# Designing a minibinder for 2-hydroxychromene-2-carboxylate isomerase

The target is 2-hydroxychromene-2-carboxylate isomerase from Hypericibacter.

Target sequence: MPPTIDFYFSIDSRYSYLAATQIPVLEREFGATVNWRPLGLSALLAARGATPFSTGLRVSGQYEHDYRDIDTRRWAEFYGVKITTPDWRQGDWDRINLAAVAAAVEGRCRAFVTALYDAVMVQGAVPKDDAALARIAGQAGLDGTRLVAGIDAPATAALHRATIEQARQAGVFGVPSFVTGGEMFWGNDRILLLKRRLCVH

Starting binder sequence: MTKRDKRKVQILLEVIREYFKSEGLYSPEIDKKLKDAAEEQLQVLRGMSDEQIKALKDDPKFKADVKRYILG

In silico complex, binder last:
């Protein structure tokens, strides 16, 4: 039976973008079916009861941020893909992530997210408003007006809550994460171990 | 950051400043570290109400966590 993988990701994550570029490899090499599960990391952390300073590594100084810039460029080079660091200040990332969820409601998540990552992570062009999200949706072959209307729709909020609960139950605490056969792999850097798991099972 | 994000970061920063002042640890020099630390928590803050953030002033676990994070 072909393996099924749940891929949890957020648009404001460079490592989620990098992981997403490898989905075609998983599909081609293992016959995997990949379910794209967009979520807002802040909502996941809230559902897990996170409080300020209680999780994650201490972040001090500019050096740690500079290293992540280097590290993501190294991964992009290794994968043969392009990456840039967008101006994180420009986006309402909760709303941008909900736009990805709205696309999932329409069954068009992968198409929209591919275009959205291209705009954000390759071109550095952060969508600053709903008009920009509609244009990106149009570029991906969606009805931009319908997508934007969907961001605030009850169905989108419901899918997002369900995705967060699914993620929580699977032990997902961050993005990107891959879940297959009841096993969770967190991080772009764990795709090699995911591939090994798929080879032996 | 959105206006909502900036408000939440500012609320957390005020909680941290008051705590460090009460402990005799506050100085203009450390204030930059406090500002940076508050901004670094944005993903957690987005999932909290303003009231929940303000209530951290009374949370012993938060106080221990932030002190370790800044001074650690």
């Amino acid at each position: 039976m072909p393996p099924t993988i749940d891929f949890y990701f957020s648009i404001d994550s460079r490592y989620s973008y990098l992981a997403a570029t490898q989905i075609p490899v998983l599909e081609r090499e293992f016959g995997a079916t990949v379910n794209w599960r967009p979520l807002g990391l802040s909502a996941l952390l809230a559902a897990r009861g996170a409080t300020p300073f209680s999780t994650g590594l201490r972040v001090s100084g500019q050096y740690e941020h500079d290293y992540r810039d280097i590290d993501t460029r190294r991964w992009a080079e290794f994968y043969g893909v392009k990456i840039t660091t967008p101006d994180w200040r420009q986006g309402d990332w909760d709303r941008i992530n909900l736009a990805a969820v709205a696309a999932a409601v329409e069954g068009r998540c992968r198409a929209f997210v591919t275009a959205l990552y291209d705009a954000v992570m390759v071109q550095g062009a952060v969508p600053k408003d709903d008009a920009a999200l509609a244009r990106i949706a149009g570029q991906a072959g969606l009805d931009g007006t319908r997508l934007v209307a969907g961001i605030d729709a009850p169905a989108t909020a419901a899918l997002h809550r369900a995705t967060i609960e699914q993620a929580r139950q699977a032990g997902v605490f961050g993005v990107p994460s891959f879940v297959t056969g009841g096993e969770m792999f967190w991080g772009n850097d764990r795709i090699l171990l995911l591939k090994r798991r798929l080879c032996v099972h | 950051m959105t206006k909502r994000d900036k408000r939440k970061v500012q609320i957390l920063l005020e909680v941290i400043r008051e705590y460090f002042k009460s402990e005799g640890l506050y100085s203009p020099e450390i204030d930059k570290k406090l500002k940076d630390a508050a901004e670094e928590q944005l993903q957690v803050l987005r999932g909290m109400s303003d009231e929940q953030i303000k209530a951290l002033k009374d949370d012993p676990k938060f106080k221990a966590d932030v002190k370790r994070y800044i001074l650690g």

All structures and binding effects here are model predictions, so experiments might show something different.

## Round 1

What does p.Lys61Tyr, in the binder's fourth helix, do to predicted binding?

The variant is predicted to bind worse, and the starting design stays. Lys61 only grazes the target's Thr51 and Ser54. The tyrosine cannot be placed with confidence, so the contacts do not explain the loss.

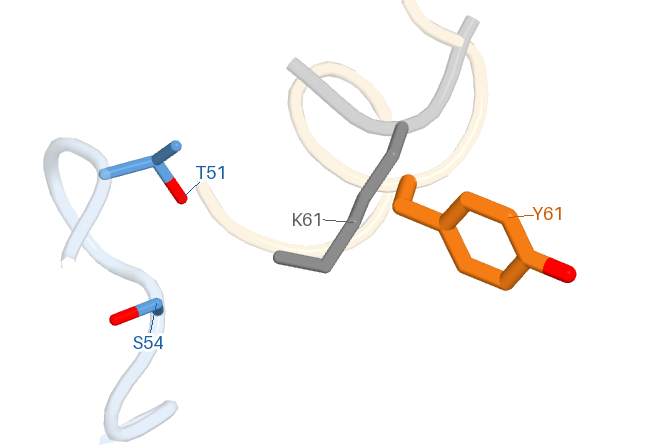
The p.Lys61Tyr swap, with the old side chain in gray, the new one in orange and the target's Thr51 and Ser54 in blue. Only one of the repeated predictions is pictured each time, with dashes for its possible hydrogen bonds; the discussion ignores those that don't recur across predictions.

## Round 2

How does p.Gln43Tyr, in the second helix, compare with the starting design?

Predicted affinity is about the same, and the swap is not kept. Like glutamine, tyrosine hydrogen-bonds to the target's Asp12, rests against its Leu41 and has a backbone-mediated hydrogen bond with its Ser42. The ring seems to add little, while the binder's Thr2 loses contact with target Asp92.

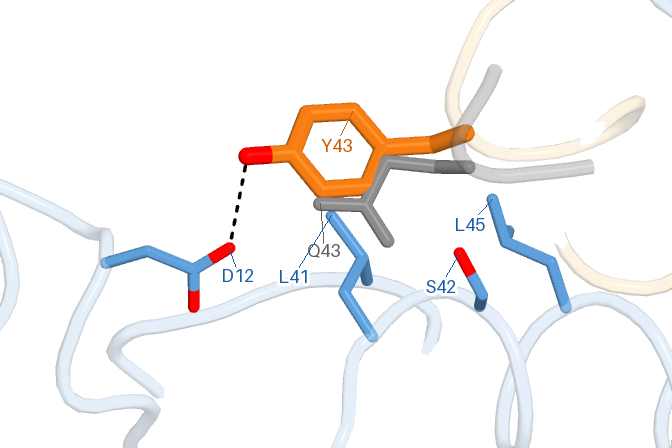
The p.Gln43Tyr swap beside the target's Asp12, Leu41, Ser42 and Leu45.

## Round 3

What happens when p.Glu18Ala, p.Asp50Glu and p.Val66Ala are made together?

Predicted binding hardly changes, so none is carried forward. Binder positions 18 and 50, in the first and third helices, have no lasting target contact before or after. In the fourth helix, Ala66 still reaches the target's Phe53 as valine does, suggesting that a methyl group is enough there.

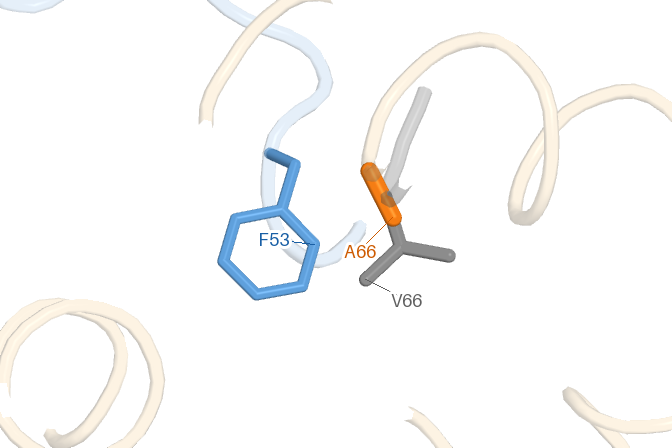
The p.Val66Ala swap beside the target's Phe53.

## Round 4

Does p.Thr2His, in the binder's N-terminal loop, shift predicted affinity?

The calculation has no real preference, and threonine stays. Both residues lie against the target's Asp92, so exchanging a small hydroxyl-bearing side chain for a polar ring brings no new partner.

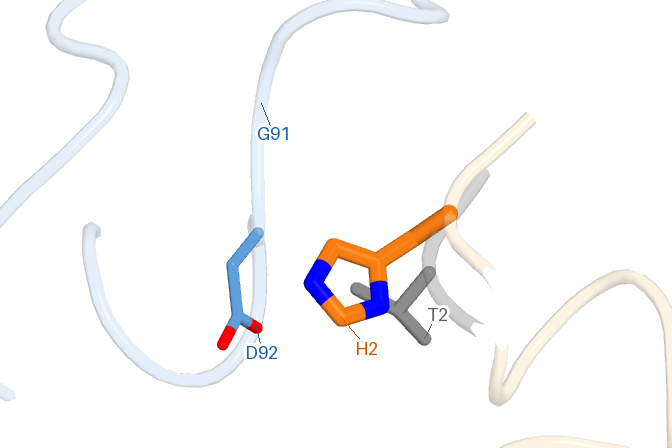
The p.Thr2His swap near the target's Gly91 and Asp92.

## Round 5

How does the design respond to p.Tyr69Leu in the fourth helix?

Predicted binding is weaker, and the swap is dropped. Tyr69 lies against the target's Phe53 and Arg58 and hydrogen-bonds to the backbone of its Val59. Leucine keeps only the Phe53 contact. It is hydrophobic, but probably lacks the reach to span this target loop, and it has no hydroxyl for hydrogen bonding.

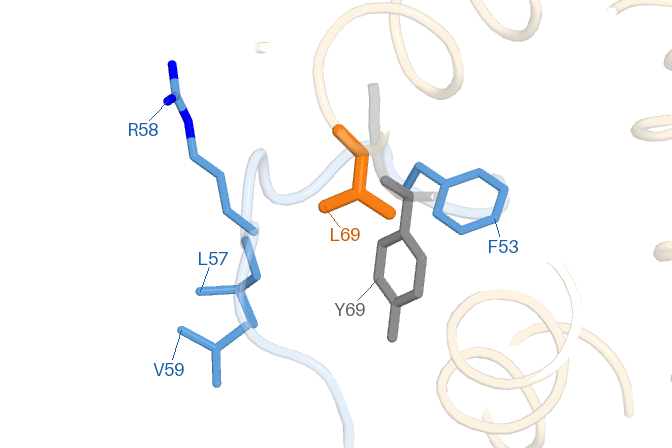
The p.Tyr69Leu swap with the target's Phe53, Leu57, Arg58 and Val59.

## Round 6

What is the combined effect of p.Ile16Leu, p.Glu40Asp and p.Val66Ala?

Predicted affinity holds roughly level, leaving the starting design in place. Leu16 in the first helix and Ala66 in the fourth both preserve contact with the target's Phe53. In the second helix, Glu40 rests on target Val59, whereas the shorter aspartate merely brushes Val59 and Ser60.

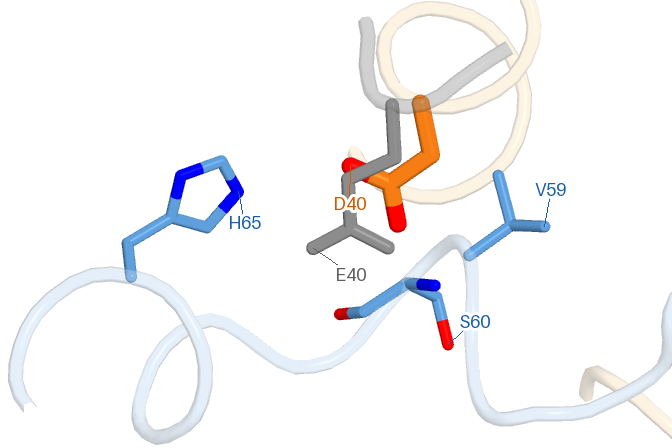
The p.Glu40Asp swap near the target's Val59, Ser60 and His65.

## Round 7

What does the calculation make of p.Gln43Thr in the second helix?

The swap is favored, giving a new best design so far. Threonine gives up the hydrogen bond to the target's Asp12, but nestles against both Leu41 and Ser42 and has a backbone hydrogen bond to the latter. The binder's Arg46 meanwhile leaves Ser42. Since glutamine and tyrosine fare alike, a compact, branched side chain may suit this target helix better than one that reaches Asp12.

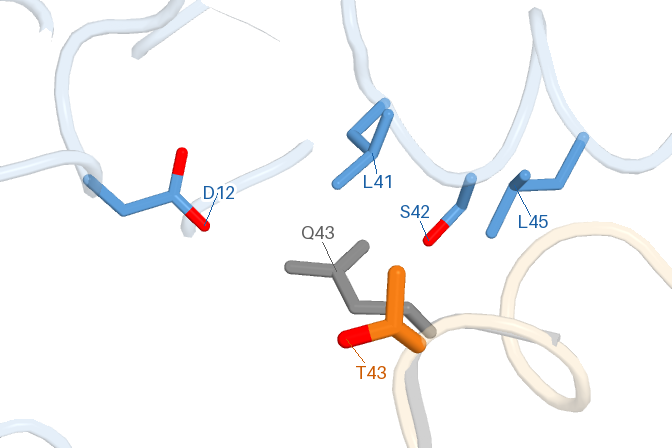
The p.Gln43Thr swap beside the target's Asp12, Leu41, Ser42 and Leu45.

## Round 8

With Thr43 in the binder, how do p.Glu40Asn, p.Gln41Asn and p.Val66Ala fare together?

The variant is predicted to bind about as well, and is not adopted. In the best design so far, Glu40 forms a salt bridge with the target's Arg58, while neutral Asn40 finds no stable partner. Next door, Asn41 matches glutamine, touching target Pro52 and Phe53 and hydrogen-bonding to the Phe53 backbone, so either amide seems to serve. Ala66 again meets Phe53.

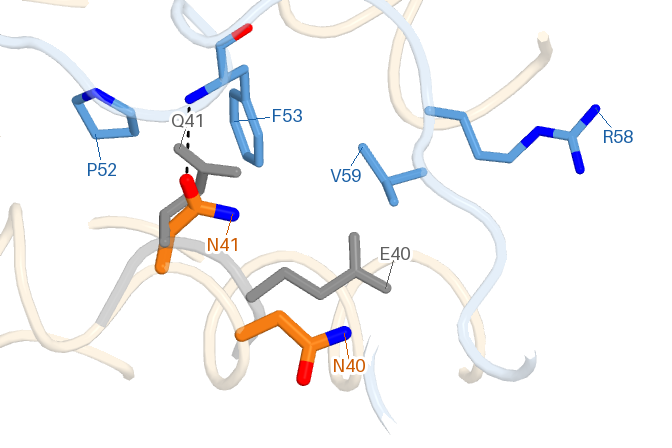
The p.Gln41Asn and p.Glu40Asn swaps with the target's Pro52, Phe53, Arg58 and Val59.

## Round 9

What follows from reversing a charge in the first helix with p.Lys3Glu?

Predicted binding is essentially unchanged, and lysine remains. Neither side chain engages the target consistently, which probably explains why the sign of the charge matters so little.

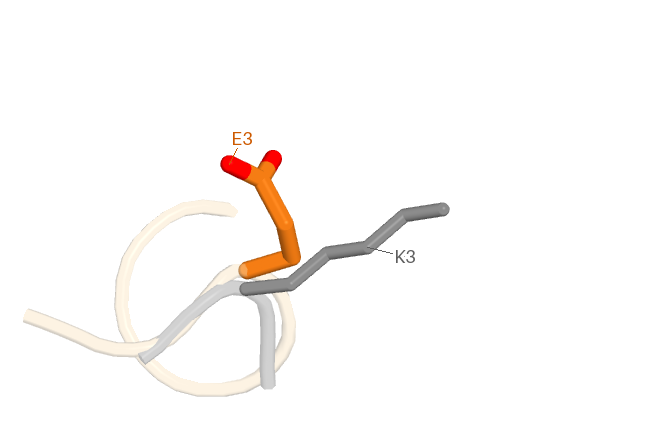
The p.Lys3Glu swap, with no target residue near enough to be drawn.

## Round 10

How does p.Thr2Ile, in the N-terminal loop, affect the design?

Predicted affinity increases, and Ile2 joins Thr43 in the best design so far. Isoleucine sits against the target's Asp92 just as threonine does, and the binder's Arg46 gains a contact with target Trp93. Polar histidine makes no difference at position 2, so the benefit may come from nonpolar bulk, or indirectly from the new Arg46 contact.

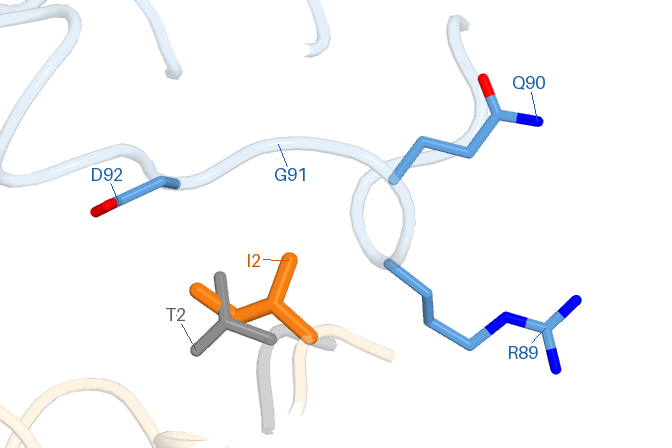
The p.Thr2Ile swap near the target's Arg89, Gln90, Gly91 and Asp92.

## Round 11

What comes of combining p.Arg4Lys, p.Ile16Val and p.Val66Ala?

This variant is predicted to bind better, and all three swaps are carried forward. In the first helix, Lys4 retains arginine's salt bridge with the target's Asp92, while the smaller Val16 only skims target Phe53. Ala66 stays against that ring.

Elsewhere, the binder's Ile2 gains contact with target Gly91, its Lys61 hydrogen-bonds to target Thr51, and its Asp65 meets target Ser54, although its Tyr69 loses a contact with target Leu57. Smaller side chains around Phe53 may let the binder settle differently, but no single swap can take the credit.

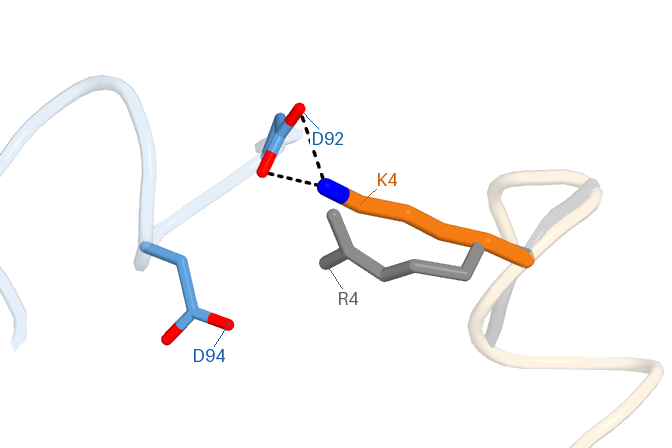
The p.Arg4Lys swap with the target's Asp92 and Asp94.

## Round 12

Where does p.Arg46Trp, in the second helix, leave predicted binding?

Predicted binding is far weaker, so arginine stays. Arg46 lies along the target's Trp93 and Asp94, whereas tryptophan touches Ser42 and Trp93. The binder also loses Ile2's contact with target Gly91 and Thr43's backbone hydrogen bond to target Ser42. A flexible, positive side chain plausibly suits the acidic Asp94, while a rigid indole may unsettle nearby contacts.

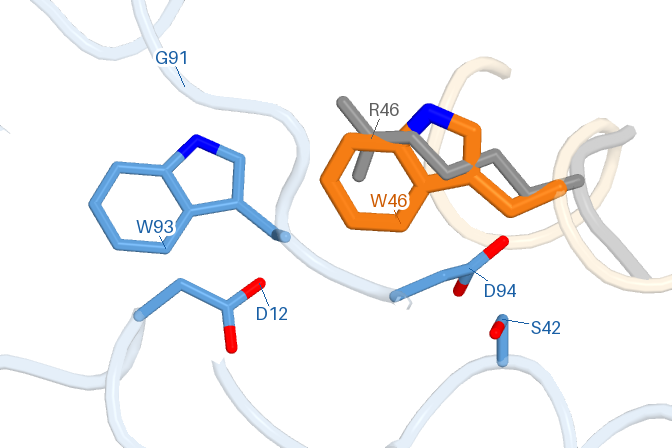
The p.Arg46Trp swap among the target's Asp12, Ser42, Gly91, Trp93 and Asp94.

## Round 13

What does p.Glu40Asp do when made alone?

It leaves predicted affinity about where it is, and is not kept. Aspartate has the same charge as glutamate but a shorter reach, and the salt bridge to the target's Arg58 disappears. As in round 8, that bridge appears to contribute little.

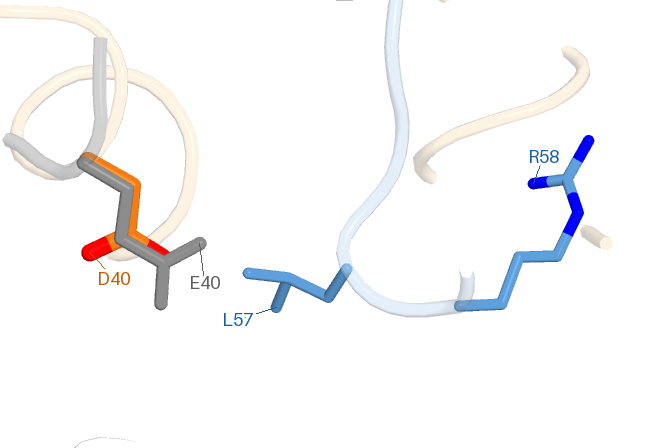
The p.Glu40Asp swap near the target's Leu57 and Arg58.

## Round 14

How do p.Asp5His, p.Arg46Tyr and p.Tyr69Ser perform as a set?

They are strongly disfavored by the calculation and are discarded. Binder position 5, in the first helix, only grazes the target around Gly91 with either residue. Tyr46 touches target Ser42 and Asp94 but loses Trp93, and little Ser69 keeps target Phe53 but loses Arg58. Lys61's hydrogen bond to target Thr51 also goes. Rounds 5 and 12 make positions 69 and 46 the likely causes, though their shares cannot be separated.

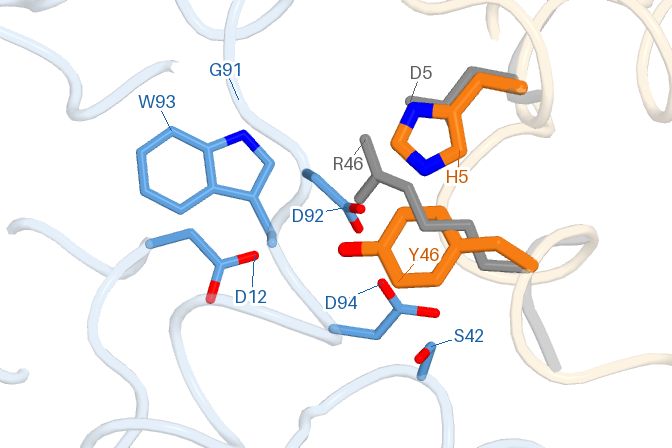
The p.Arg46Tyr and p.Asp5His swaps with target residues including Ser42, Gly91, Trp93 and Asp94.

## Round 15

What is the result of adding a charge to the second helix with p.Ala37Glu?

Predicted binding is much the same, and alanine is retained. Ala37 touches the target's Phe53, while glutamate instead lies against its Arg58 and forms a salt bridge. The binder's Glu40 gives up its own bridge to Arg58 and turns to the target's His65, touching and hydrogen-bonding to it. This looks like a trade of partners with no net gain.

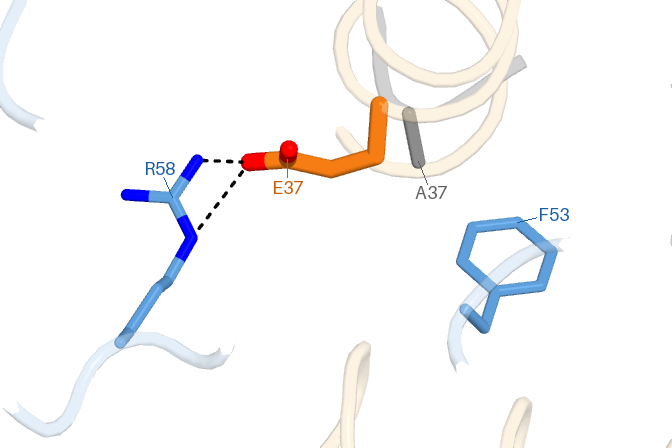
The p.Ala37Glu swap beside the target's Phe53 and Arg58.

## Round 16

What do p.Lys61Met, p.Asp65Gly and p.Arg68Phe, all in the fourth helix, do together?

Predicted affinity decreases sharply, and the best design so far stands. Methionine cannot replace lysine's hydrogen bond to the target's Thr51. Asp65 rests on target Phe53 and Ser54, whereas glycine scarcely reaches Phe53 and may also loosen the helix. Phe68 loses arginine's contact with target Leu57 and only brushes Arg58.

The binder's Leu56 gains contact with target Thr51, while its Glu40 loses the Arg58 salt bridge. The fourth helix seems to lose much of its hold on the target loop, but no one swap can be blamed.

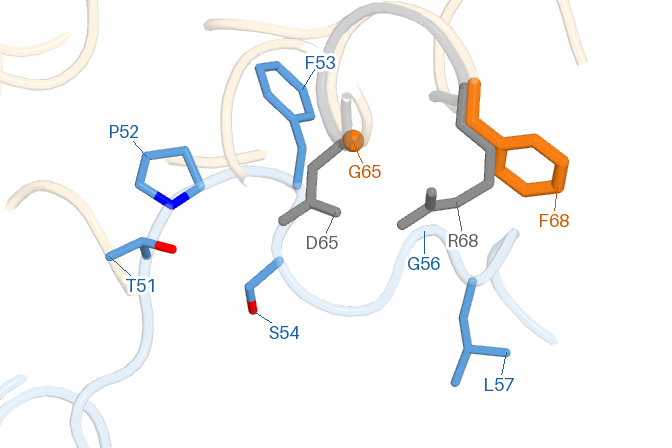
The p.Asp65Gly and p.Arg68Phe swaps with target residues including Thr51, Phe53, Ser54 and Leu57.

## Round 17

How does p.Asp65Tyr, in the same helix, compare with the best design so far?

It is predicted to bind worse, and aspartate stays. Tyrosine keeps the contacts with the target's Phe53 and Ser54, but the binder's Lys61 loses its hydrogen bond to target Thr51. A new salt bridge between binder Glu39 and target Arg89 does not make up the difference. The larger ring may disturb how the helix sits against the loop.

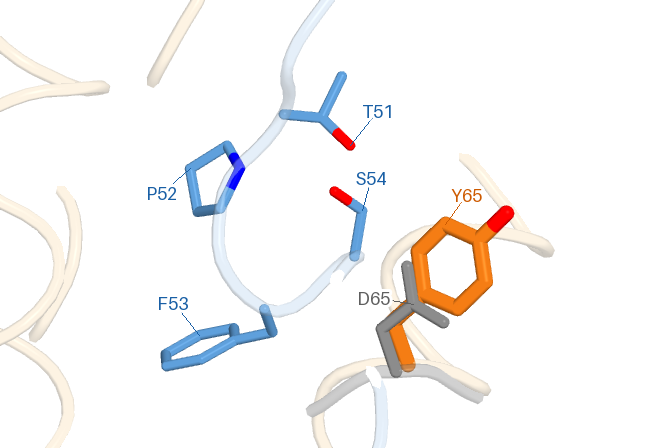
The p.Asp65Tyr swap beside the target's Thr51, Pro52, Phe53 and Ser54.

## Round 18

What effect does p.Glu39Tyr have in the second helix?

The calculation rates the two designs about equally, so the swap is not taken up. Glu39 has no persistent target contact in the best design so far, while tyrosine leans on the target's Arg89. Aromatic rings often pair well with arginine, but this contact brings no evident benefit.

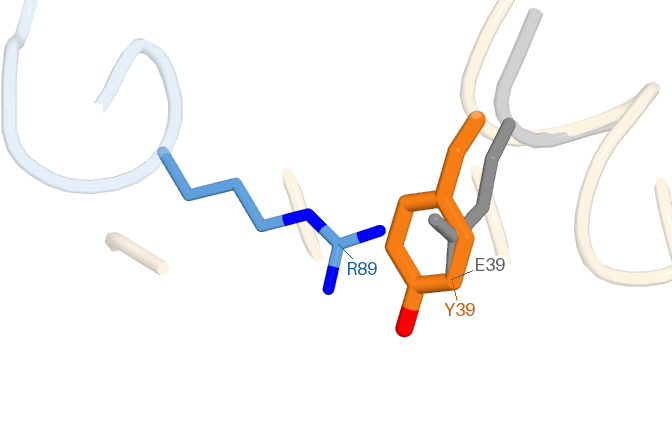
The p.Glu39Tyr swap beside the target's Arg89.

## The final design

The best design overall comes from round 11 and carries p.Thr2Ile, p.Arg4Lys, p.Ile16Val, p.Gln43Thr and p.Val66Ala. It is predicted to bind far better than the starting design, and its interface is modelled with confidence.

Final binder sequence: MIKKDKRKVQILLEVVREYFKSEGLYSPEIDKKLKDAAEEQLTVLRGMSDEQIKALKDDPKFKADAKRYILG

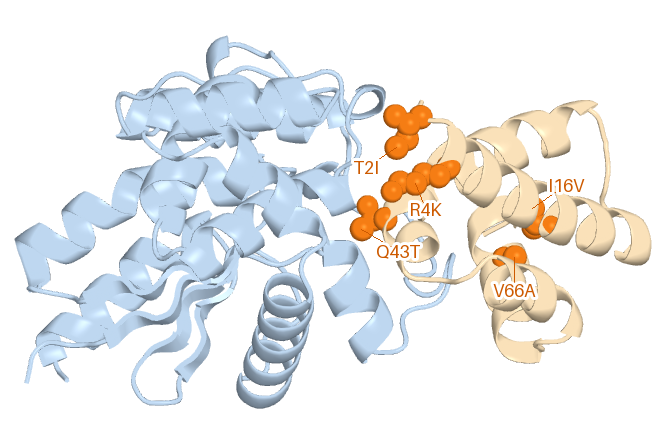
The whole final complex, with the target in pale blue, the binder in pale orange and the side chains that differ from the start as orange spheres.

## What this target wants from a binder

The predictions favor a binder that surrounds the target's Pro52 and Phe53. The binder's Leu12, Ala37, Val44, Met48, Leu56, Phe62 and Ala66 supply the nonpolar surface, and an amide at position 41 hydrogen-bonds to the Phe53 backbone. Along the same target loop, they favor a fourth helix with Lys61 as a hydrogen-bond donor, a modestly sized Asp65 and an aromatic Tyr69, with Arg68 resting on target Leu57.

Elsewhere, the calculation prefers compact threonine at binder position 43 against target Leu41 and Ser42, arginine at 46 along target Trp93 and Asp94, and nonpolar isoleucine at 2. A positive residue at 4 pairs with target Asp92, though Lys4, Val16 and Ala66 are favored only as a group.

The predictions argue against the aromatic replacements tried at binder positions 46, 61 and 65, against shrinking Tyr69, and against stripping the charged side chains from 61, 65 and 68 together. They are largely indifferent to the swaps tried at 3, 37, 39 and 40, even when a contact or salt bridge comes or goes.